The starting design is a nanobody of 124 residues with no settled place on its target, a YqcC family protein from Thalassotalea. All structures and binding outcomes here are computed, and none comes from an experiment.

Target sequence: MNKSQQLKDLLVALQSELEVLALWQTELPSAAQLASTQPFCVDTLRFEQWLQFIFIPRISAMMDAKQPLPSQISLCPMAEESFKSHGEKAAKLINTIADIDELLSGQRHQTLFVQPQEFRL

Starting nanobody: QVQLVESGGGLVQAGGSLRLSCAASRRISDFFDMAWFRQAPGKEREFVAKINLFLGTTTYGDSVKGRFTISRDNAEYLVYLQMDSLKPEDTAVYYCAASNDISGSSSEEAYAYWGQGTQVTVSS

The two are predicted to dock like this:
Amino acid sequence: MNKSQQLKDLLVALQSELEVLALWQTELPSAAQLASTQPFCVDTLRFEQWLQFIFIPRISAMMDAKQPLPSQISLCPMAEESFKSHGEKAAKLINTIADIDELLSGQRHQTLFVQPQEFRL
Amino acid sequence: QVQLVESGGGLVQAGGSLRLSCAASRRISDFFDMAWFRQAPGKEREFVAKINLFLGTTTYGDSVKGRFTISRDNAEYLVYLQMDSLKPEDTAVYYCAASNDISGSSSEEAYAYWGQGTQVTVSS
């Protein structure tokens, strides 16, 4: 399975895990929220909103246009902090995000819910 | 191999308007963001405006909000900065910059590619 297909599967899994946790919303953030000067729009969006409305659509569009994918990416630290209150319910979500980081950057900076090597994709 | 070249700077009276252009050596949609920064004499370089090249959303520094407008051309090789209601405090060298930082930060460290700058002087 090539990198682009693996990434497509991971983005599908990412949306599914956000839906399972009731973190996928139907309302579009305002233009003002999307115009943040801060990384990940941390002052105007929750991290799941950034994933839903910025990250997933941008990466999907890049794959469709056959553009180079980002190779310097580390989402998992933000995910672990943002989903702390979900505890173990967020384990699959965190692992999916860590899989995306590893696929794109070759690095896995996960500290929570680390799976044994034999269960990773 | 990325080149950014600013043009359109000059001398203008306070209350006047000026339009800056930034020409890119490749299609601007290849970047996540493009932005304008400026540096007045003796001051730190400051963020002026950016455009997210995927979403089309625009972001402005507080000192220019409502007076400046960032936009892009249809051919996707130019970014513009329309500057209206200019003040002497807007006098600076204006720089075009481009970023591949997916986080969308407006700090200058997020920008990998820079032009050489164009001087804007606003006289009273």
């Amino acid at each position: 399975m090539n990198k682009s297909q693996q990434l497509k599967d991971l983005l599908v899994a990412l949306q599914s895990e956000l839906e399972v946790l009731a973190l996928w919303q139907t309302e579009l953030p305002s233009a003002a929220q999307l115009a943040s000067t801060q990384p990940f729009c941390v002052d105007t969006l929750r991290f799941e909103q950034w994933l839903q409305f910025i990250f997933i659509p941008r990466i999907s569009a890049m794959m469709d246009a056959k553009q180079p994918l980002p190779s310097q990416i580390s989402l998992c630290p933000m995910a672990e902090e943002s989903f702390k209150s979900h505890g173990e319910k967020a384990a699959k979500l965190i692992n999916t995000i860590a899989d995306i980081d590893e696929l794109l950057s070759g690095q896995r900076h996960q500290t929570l819910f680390v799976q044994p090597q034999e269960f990773r994709l | 191999q990325v080149q950014l070249v600013e043009s359109g700077g000059g001398l203008v009276q306070a209350g006047g308007s000026l339009r800056l252009s930034c020409a890119a050596s490749r299609r601007i949609s290849d970047f996540f963001d493009m932005a304008w920064f400026r540096q007045a004499p003796g001051k730190e370089r400051e963020f002026v405006a950016k455009i997210n090249l995927f979403l089309g959303t625009t972001t402005y520094g507080d000192s220019v909000k409502g007076r400046f407008t960032i936009s892009r051309d249809n051919a996707e090789y130019l970014v513009y900065l329309q500057m209206d209601s200019l003040k002497p405090e807007d006098t600076a060298v204006y720089y075009c910059a481009a970023s591949n930082d997916i986080s969308g930060s407006s700090s200058e460290e997020a920008y990998a590619y820079w032009g050489q700058g164009t001087q804007v002087t606003v006289s009273s």

Residues are numbered sequentially along each chain, not by an antibody scheme. Each mutant is made from the running best, and all substitutions fall in the nanobody's binding loops, CDR1, CDR2 and CDR3.

## Ser103Lys + Ser105Asp

Two CDR3 serines, neither with a defined target partner, take on opposite charges. The mutant is predicted to bind worse than the starting design. Its placement is still uncertain, so no contact explains the decline.

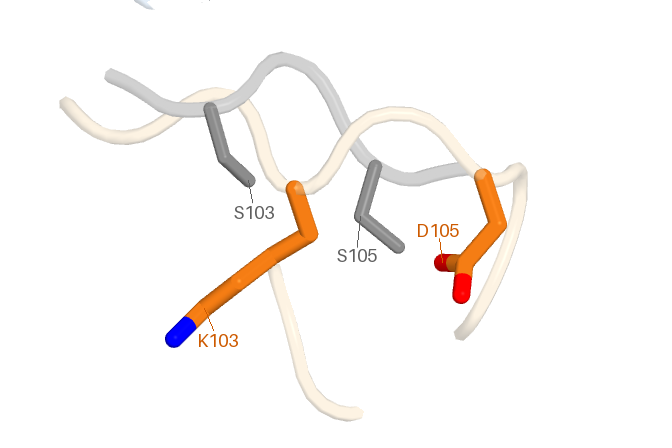
Ser103Lys + Ser105Asp, with the old binder laid onto the new pose, old side chains gray and new ones orange, and no target residues (blue elsewhere) near enough to draw. Throughout, dashed lines are the polar contacts of just the one model drawn; the description keeps to bonds found in a majority of the models.

## Phe32Val

In CDR1, an aromatic ring with no assignable contacts shrinks to a small branched side chain. Predicted binding is worse, and the starting design stays. Lost hydrophobic surface may be the cause, but neither version settles well enough to tell.

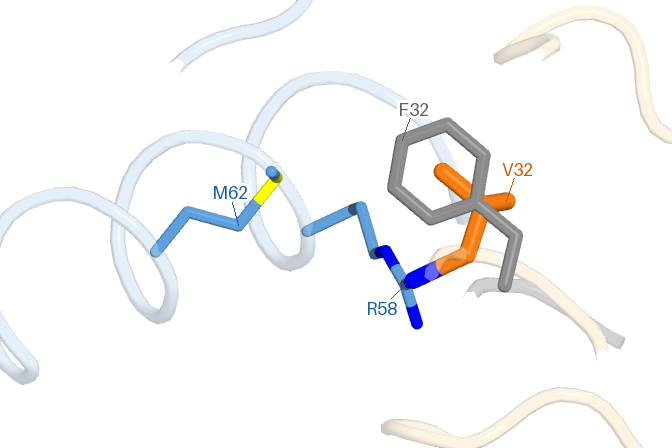
Phe32Val beside target Arg58 and Met62.

## Phe54Asp

Phe54 in CDR2, also without a known partner, becomes a short acid. This mutant is predicted to bind better and becomes the running best.

The nanobody now has a defined pose, with Asp54 resting against Arg58 on a target helix and forming a salt bridge to it. A polar partner for that arginine probably helps fix the nanobody's position.

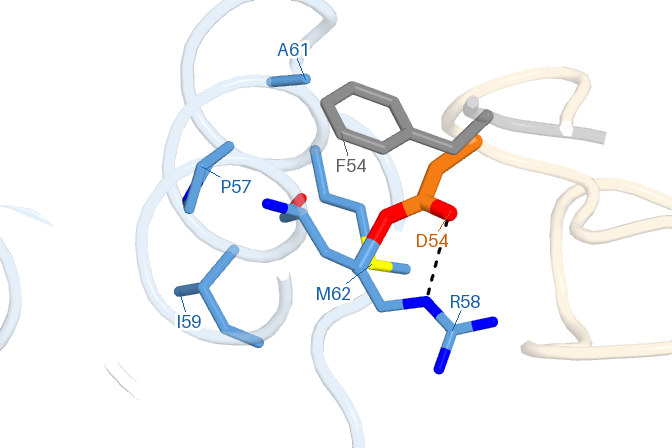
Phe54Asp with target Pro57, Arg58, Ile59, Ala61 and Met62.

## Asp33Glu

Asp33 in CDR1 has its own salt bridge to target Arg58, and glutamate extends the acid by one carbon. The prediction is for far worse binding, and the defined pose disappears. Since the charge is unchanged, the bridge seems to depend on precise reach.

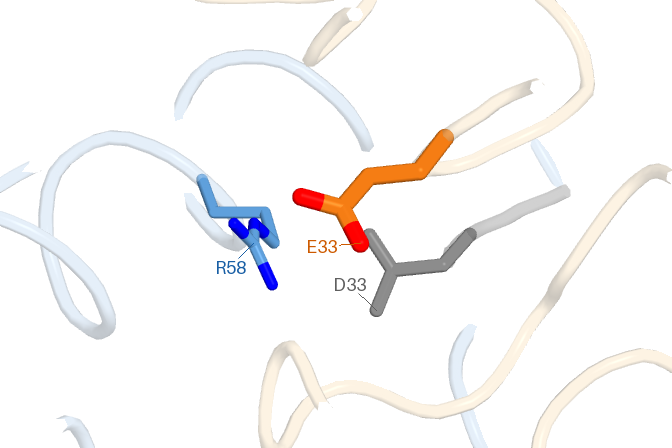
Asp33Glu next to target Arg58.

## Ser106Glu

Glutamate replaces CDR3's Ser106, which lies against Thr37 in a target loop, their backbones joined by a hydrogen bond. The mutant is predicted to bind far worse and cannot be placed reliably. Backbones this close together may leave little room for a long, charged side chain.

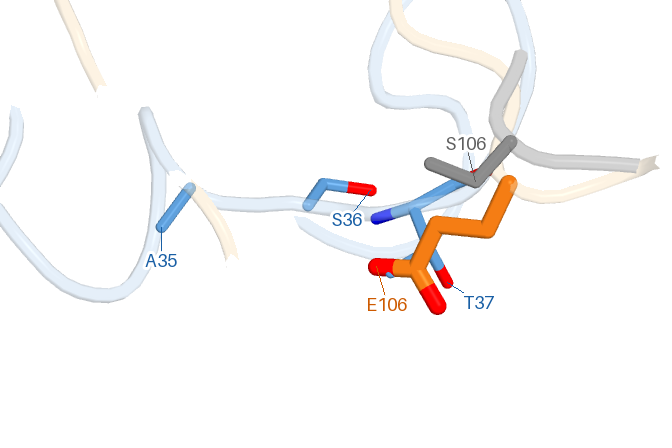
Ser106Glu laid onto the earlier design's pose, with target Ala35, Ser36 and Thr37.

## Phe32Glu

In the running best, the nanobody's Phe32 leans on target Arg58 and Met62. With glutamate there, predicted binding is far worse and no clear pose remains. An acid could pair with arginine, but it probably cannot replace the ring's broad contact with methionine and the arginine's hydrocarbon stem.

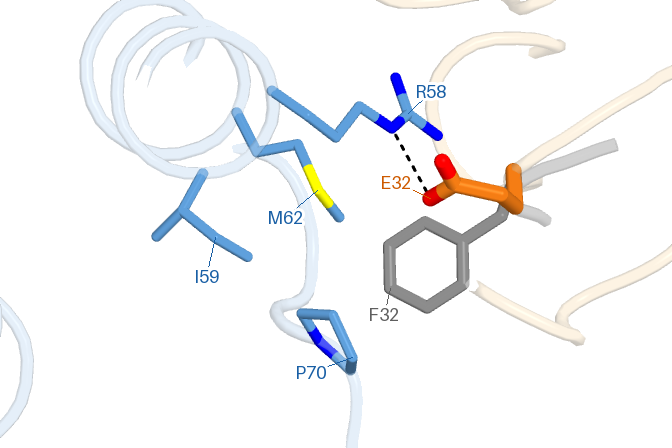
Phe32Glu among target Arg58, Ile59, Met62 and Pro70.

## Asp54Gln

CDR2's Asp54, salt-bridged to target Arg58, becomes a longer, neutral amide. The mutant is predicted to bind far better and takes over as the running best.

Gln54 hydrogen-bonds to Arg58 and touches both it and target Met62. Nearby, the nanobody's Leu55 gains contact with target Ile54 and Pro57, and its Thr59 with target Thr37. Glutamine seems to keep a polar link while letting the whole loop fit more closely. With Asp33 already pairing with the arginine, a second charge may be unnecessary.

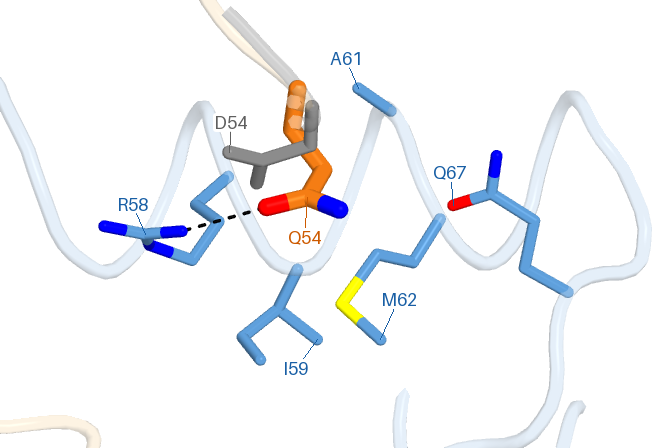
Asp54Gln with target Arg58, Ile59, Ala61, Met62 and Gln67.

## Asn52Asp + Leu55Val

In CDR2, Asn52 hydrogen-bonds to target Arg58, while Leu55 covers target Ile54, Pro57 and Arg58. Making the first acidic and the second shorter gives far worse predicted binding, with no dependable pose. Excess negative charge near Asp33 or lost hydrophobic reach could be responsible, and the pair cannot separate them.

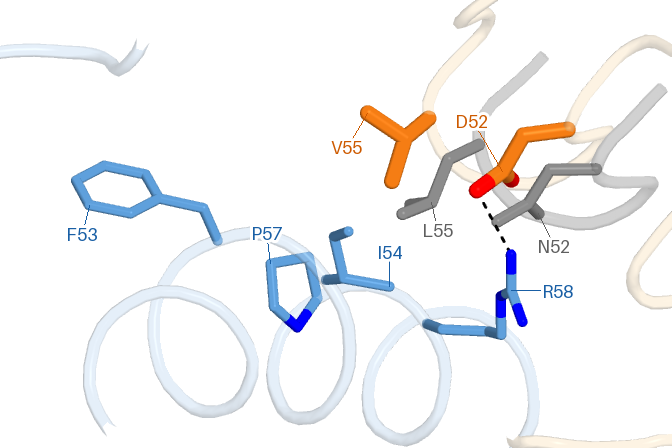
Asn52Asp + Leu55Val with target Phe53, Ile54, Pro57 and Arg58.

## Asp33Pro + Thr59Arg

Proline replaces the CDR1 acid that bridges to target Arg58. Arginine replaces CDR2's Thr59, which touches target Ala35 and Thr37 and hydrogen-bonds to the Ala35 backbone. The mutant is predicted to bind far worse, and its position becomes uncertain. Losing the salt bridge or crowding the threonine's site could each explain this.

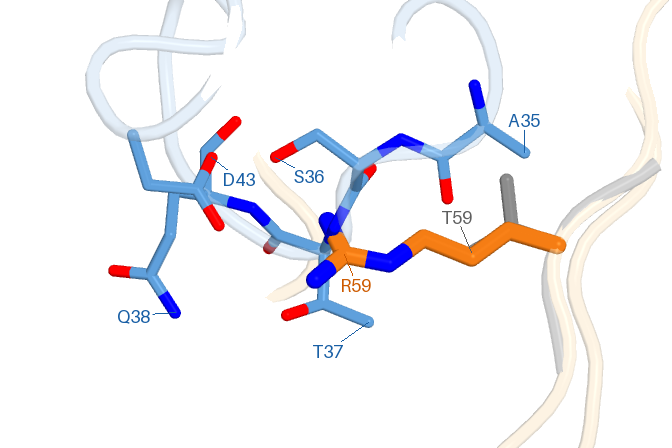
Thr59Arg laid onto the earlier design's pose, with target Ala35, Ser36, Thr37, Gln38 and Asp43.

## Gln54Pro

Gln54, the CDR2 residue touching target Met62 and hydrogen-bonding to Arg58, changes to proline. Binding is predicted to be far worse.

Pro54 meets target Ala61 and Met62 but cannot make that hydrogen bond. The nanobody's Leu55 loses target Ile54, and its Ile102 trades target Trp50 for Arg58. Like the original phenylalanine, proline offers the arginine no polar side chain, and its ring may also distort the loop.

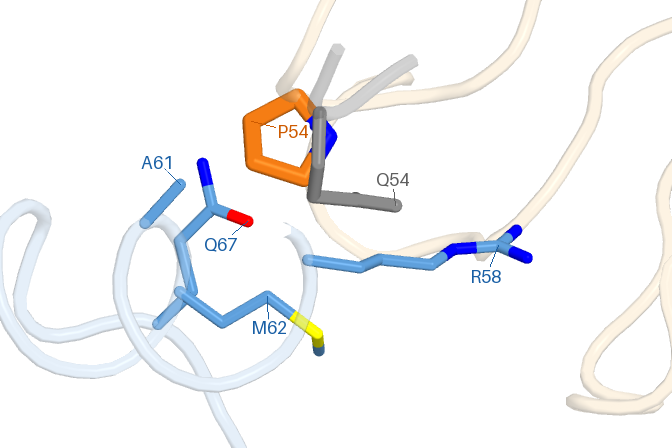
Gln54Pro with target Arg58, Ala61, Met62 and Gln67.

## Thr59Ser

This substitution removes a methyl group from the CDR2 threonine that sits against target Ala35 and Thr37. Predicted binding is about the same, and the running best keeps Thr59. Serine loses the packing but retains the hydrogen bond to the Ala35 backbone, suggesting that the hydroxyl matters more than the methyl.

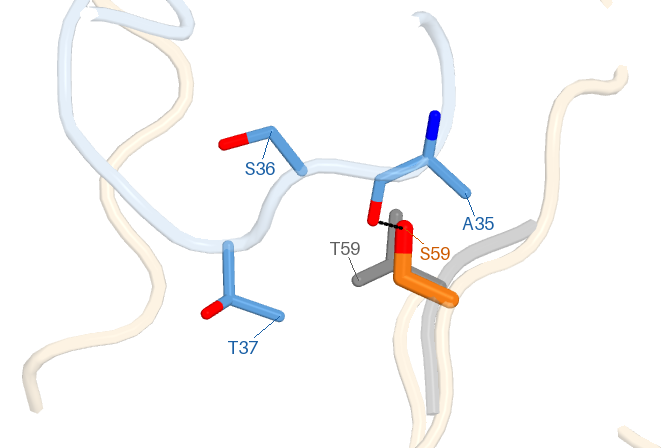
Thr59Ser beside target Ala35, Ser36 and Thr37.

## Ile102Leu + Ala112Asp

Both positions are in CDR3: Ile102 nestles among target Trp50, Phe55 and Ile73, whereas Ala112 has no lasting target contact. The double mutant is predicted to bind worse.

Leu102 keeps Phe55 but exchanges its other partners for target Ile59 and Pro70, and Asp112 finds no regular partner. Leucine's branching may suit the hydrophobic patch less well, though an indirect effect of the new acid is also possible.

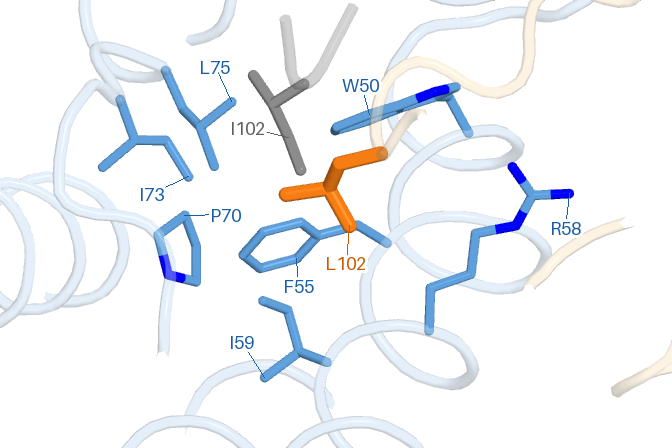
Ile102Leu among target Trp50, Phe55, Ile59, Pro70 and Ile73.

## Phe32Trp

CDR1's Phe32 now contacts target Arg58, Met62 and Pro70, and its backbone hydrogen-bonds to Arg58. Enlarging the ring to tryptophan makes predicted binding worse.

Trp32 keeps the Arg58 and Met62 interactions but touches Ile59 instead of Pro70. The nanobody's Asn52 gains packing against Arg58, but its Leu55 loses target Ile54, and its Ile102 leaves target Trp50 and Phe55 for Pro70. The larger ring appears to disturb the fit of neighboring loops.

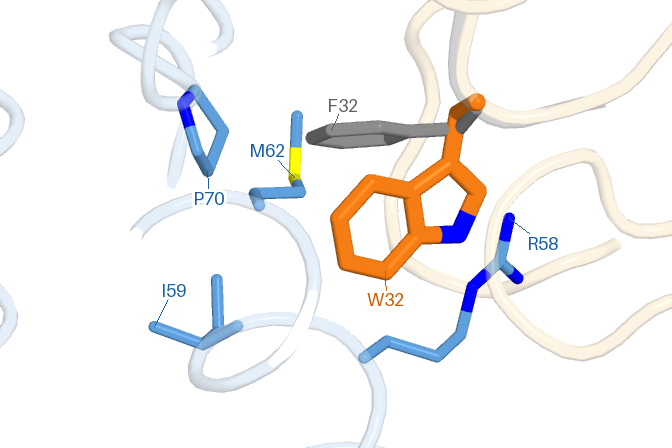
Phe32Trp with target Arg58, Ile59, Met62 and Pro70.

## Asn52Trp

A bulky aromatic replaces the small CDR2 amide that hydrogen-bonds to target Arg58. This mutant is predicted to bind far worse. Trp52 lies against target Ile54 and Arg58 without the hydrogen bond, so added surface apparently does not make up for a compact polar contact.

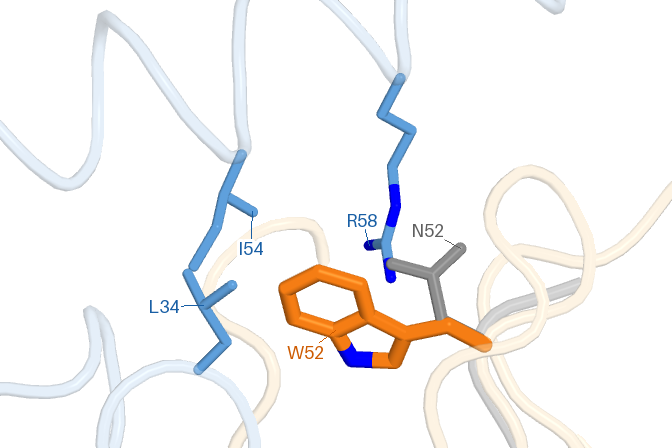
Asn52Trp near target Leu34, Ile54 and Arg58.

## Asp33Ala + Gln54Phe

The nanobody's Asp33 and Gln54 hold target Arg58 by a salt bridge and a hydrogen bond, respectively. With both made nonpolar, predicted binding is far worse and the pose is no longer well defined. This fits a need for polar partners around the arginine, although each substitution's share is unknown.

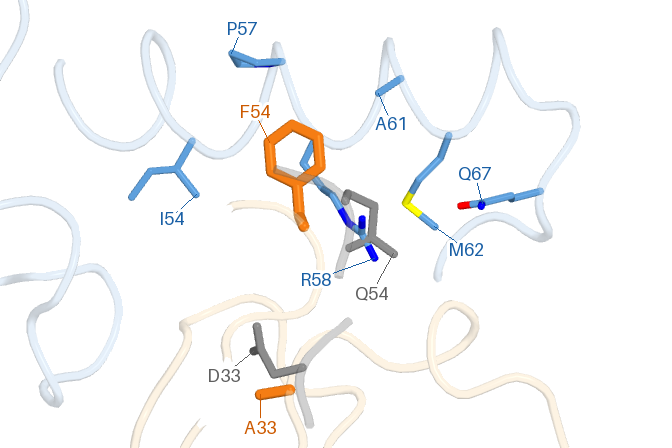
Asp33Ala + Gln54Phe with target Ile54, Pro57, Arg58, Ala61, Met62 and Gln67.

## Thr58Ile + Ile102Leu

CDR2's Thr58 only grazes target Ala35, while CDR3's Ile102 contacts target Trp50, Phe55 and Ile73. Changing both yields a mutant predicted to bind far worse.

Ile58 remains marginal, and this time Leu102 keeps the hydrophobic partners and adds a backbone hydrogen bond to target Arg58. The nanobody's Ser29 gains one to target Gln67. However, Phe32 loses its hold on Arg58, and Gln54 loses its hydrogen bond there. Those losses may outweigh the gains, but neither substitution can be blamed alone.

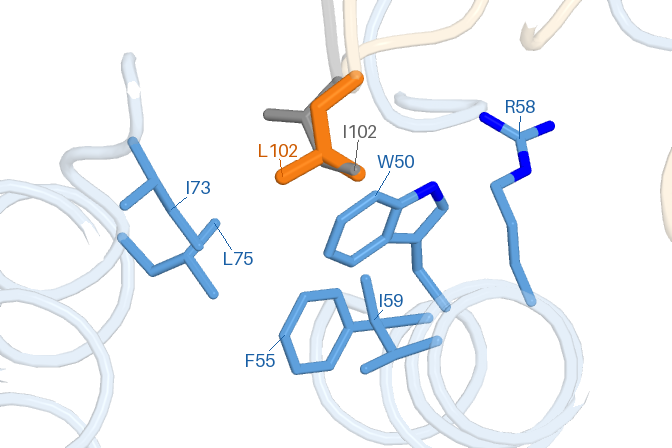
Ile102Leu with target Trp50, Phe55, Arg58, Ile59, Ile73 and Leu75.

## Ile28Thr + Thr57Ile

Ile28 in CDR1 has no persistent target contact, and Thr57 in CDR2 touches target Ala35. The mutant carrying both substitutions is predicted to bind better and becomes the running best.

Ile57 now reaches target Leu34 as well as Ala35, while Thr28 still has no consistent partner. Extra hydrophobic contact is a plausible reason, though a contribution from Thr28 cannot be excluded.

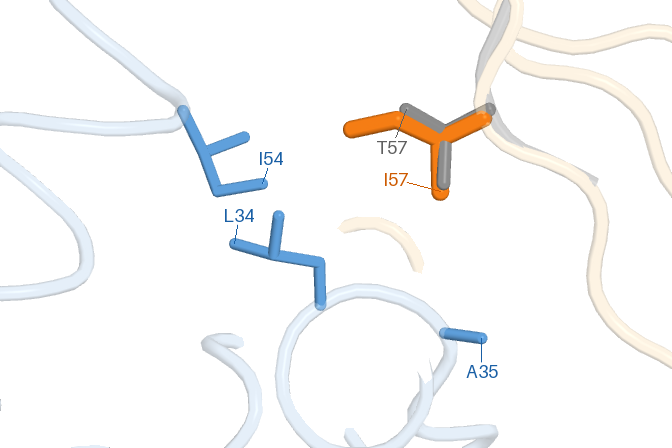
Thr57Ile with target Leu34, Ala35 and Ile54.

## What this target wants

The best design overall carries Ile28Thr + Phe54Gln + Thr57Ile. It has a confidently modelled interface and is predicted to bind far better than the start.

Final nanobody: QVQLVESGGGLVQAGGSLRLSCAASRRTSDFFDMAWFRQAPGKEREFVAKINLQLGITTYGDSVKGRFTISRDNAEYLVYLQMDSLKPEDTAVYYCAASNDISGSSSEEAYAYWGQGTQVTVSS

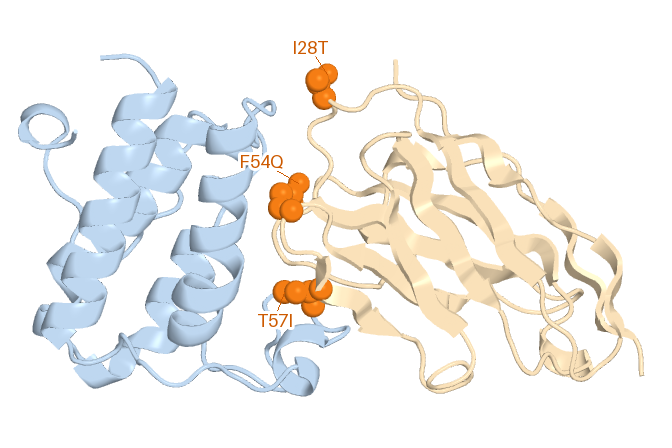
The final complex, with the target pale blue, the nanobody pale orange and side chains that differ from the start as orange spheres.

The predictions favor a binder that surrounds target Arg58 with well-fitted partners: a short acid at nanobody position 33, glutamine at 54 for hydrogen bonding and packing, and phenylalanine at 32 reaching across to target Met62 and Pro70. Asparagine is also favored at 52, although its hydrogen bond is not among the final design's modelled contacts.

Around that center, they favor aliphatic side chains. The nanobody's Leu55 covers target Ile54 and Pro57, its Ile57 meets Leu34 and Ala35, and its Ile102 fits against Trp50, Phe55 and Ile73.

Along the target stretch from Ala35 to Phe40, small hydroxyl-bearing residues carry much of the modelled contact. Threonine or serine at nanobody position 59 bonds to the Ala35 backbone, while Ser103 and Ser106 pair backbone to backbone with target Phe40 and Thr37, respectively. The nanobody's Ser105 touches target Pro39, and its framework Phe47 touches Thr37.

The predictions argue against lengthening the acid at 33, stripping polar partners from the arginine, replacing the phenylalanine at 32, or placing a bulky ring at 52 or a long acid at 106. Even a conservative substitution is worth judging by what happens to its neighbors' contacts as well as its own.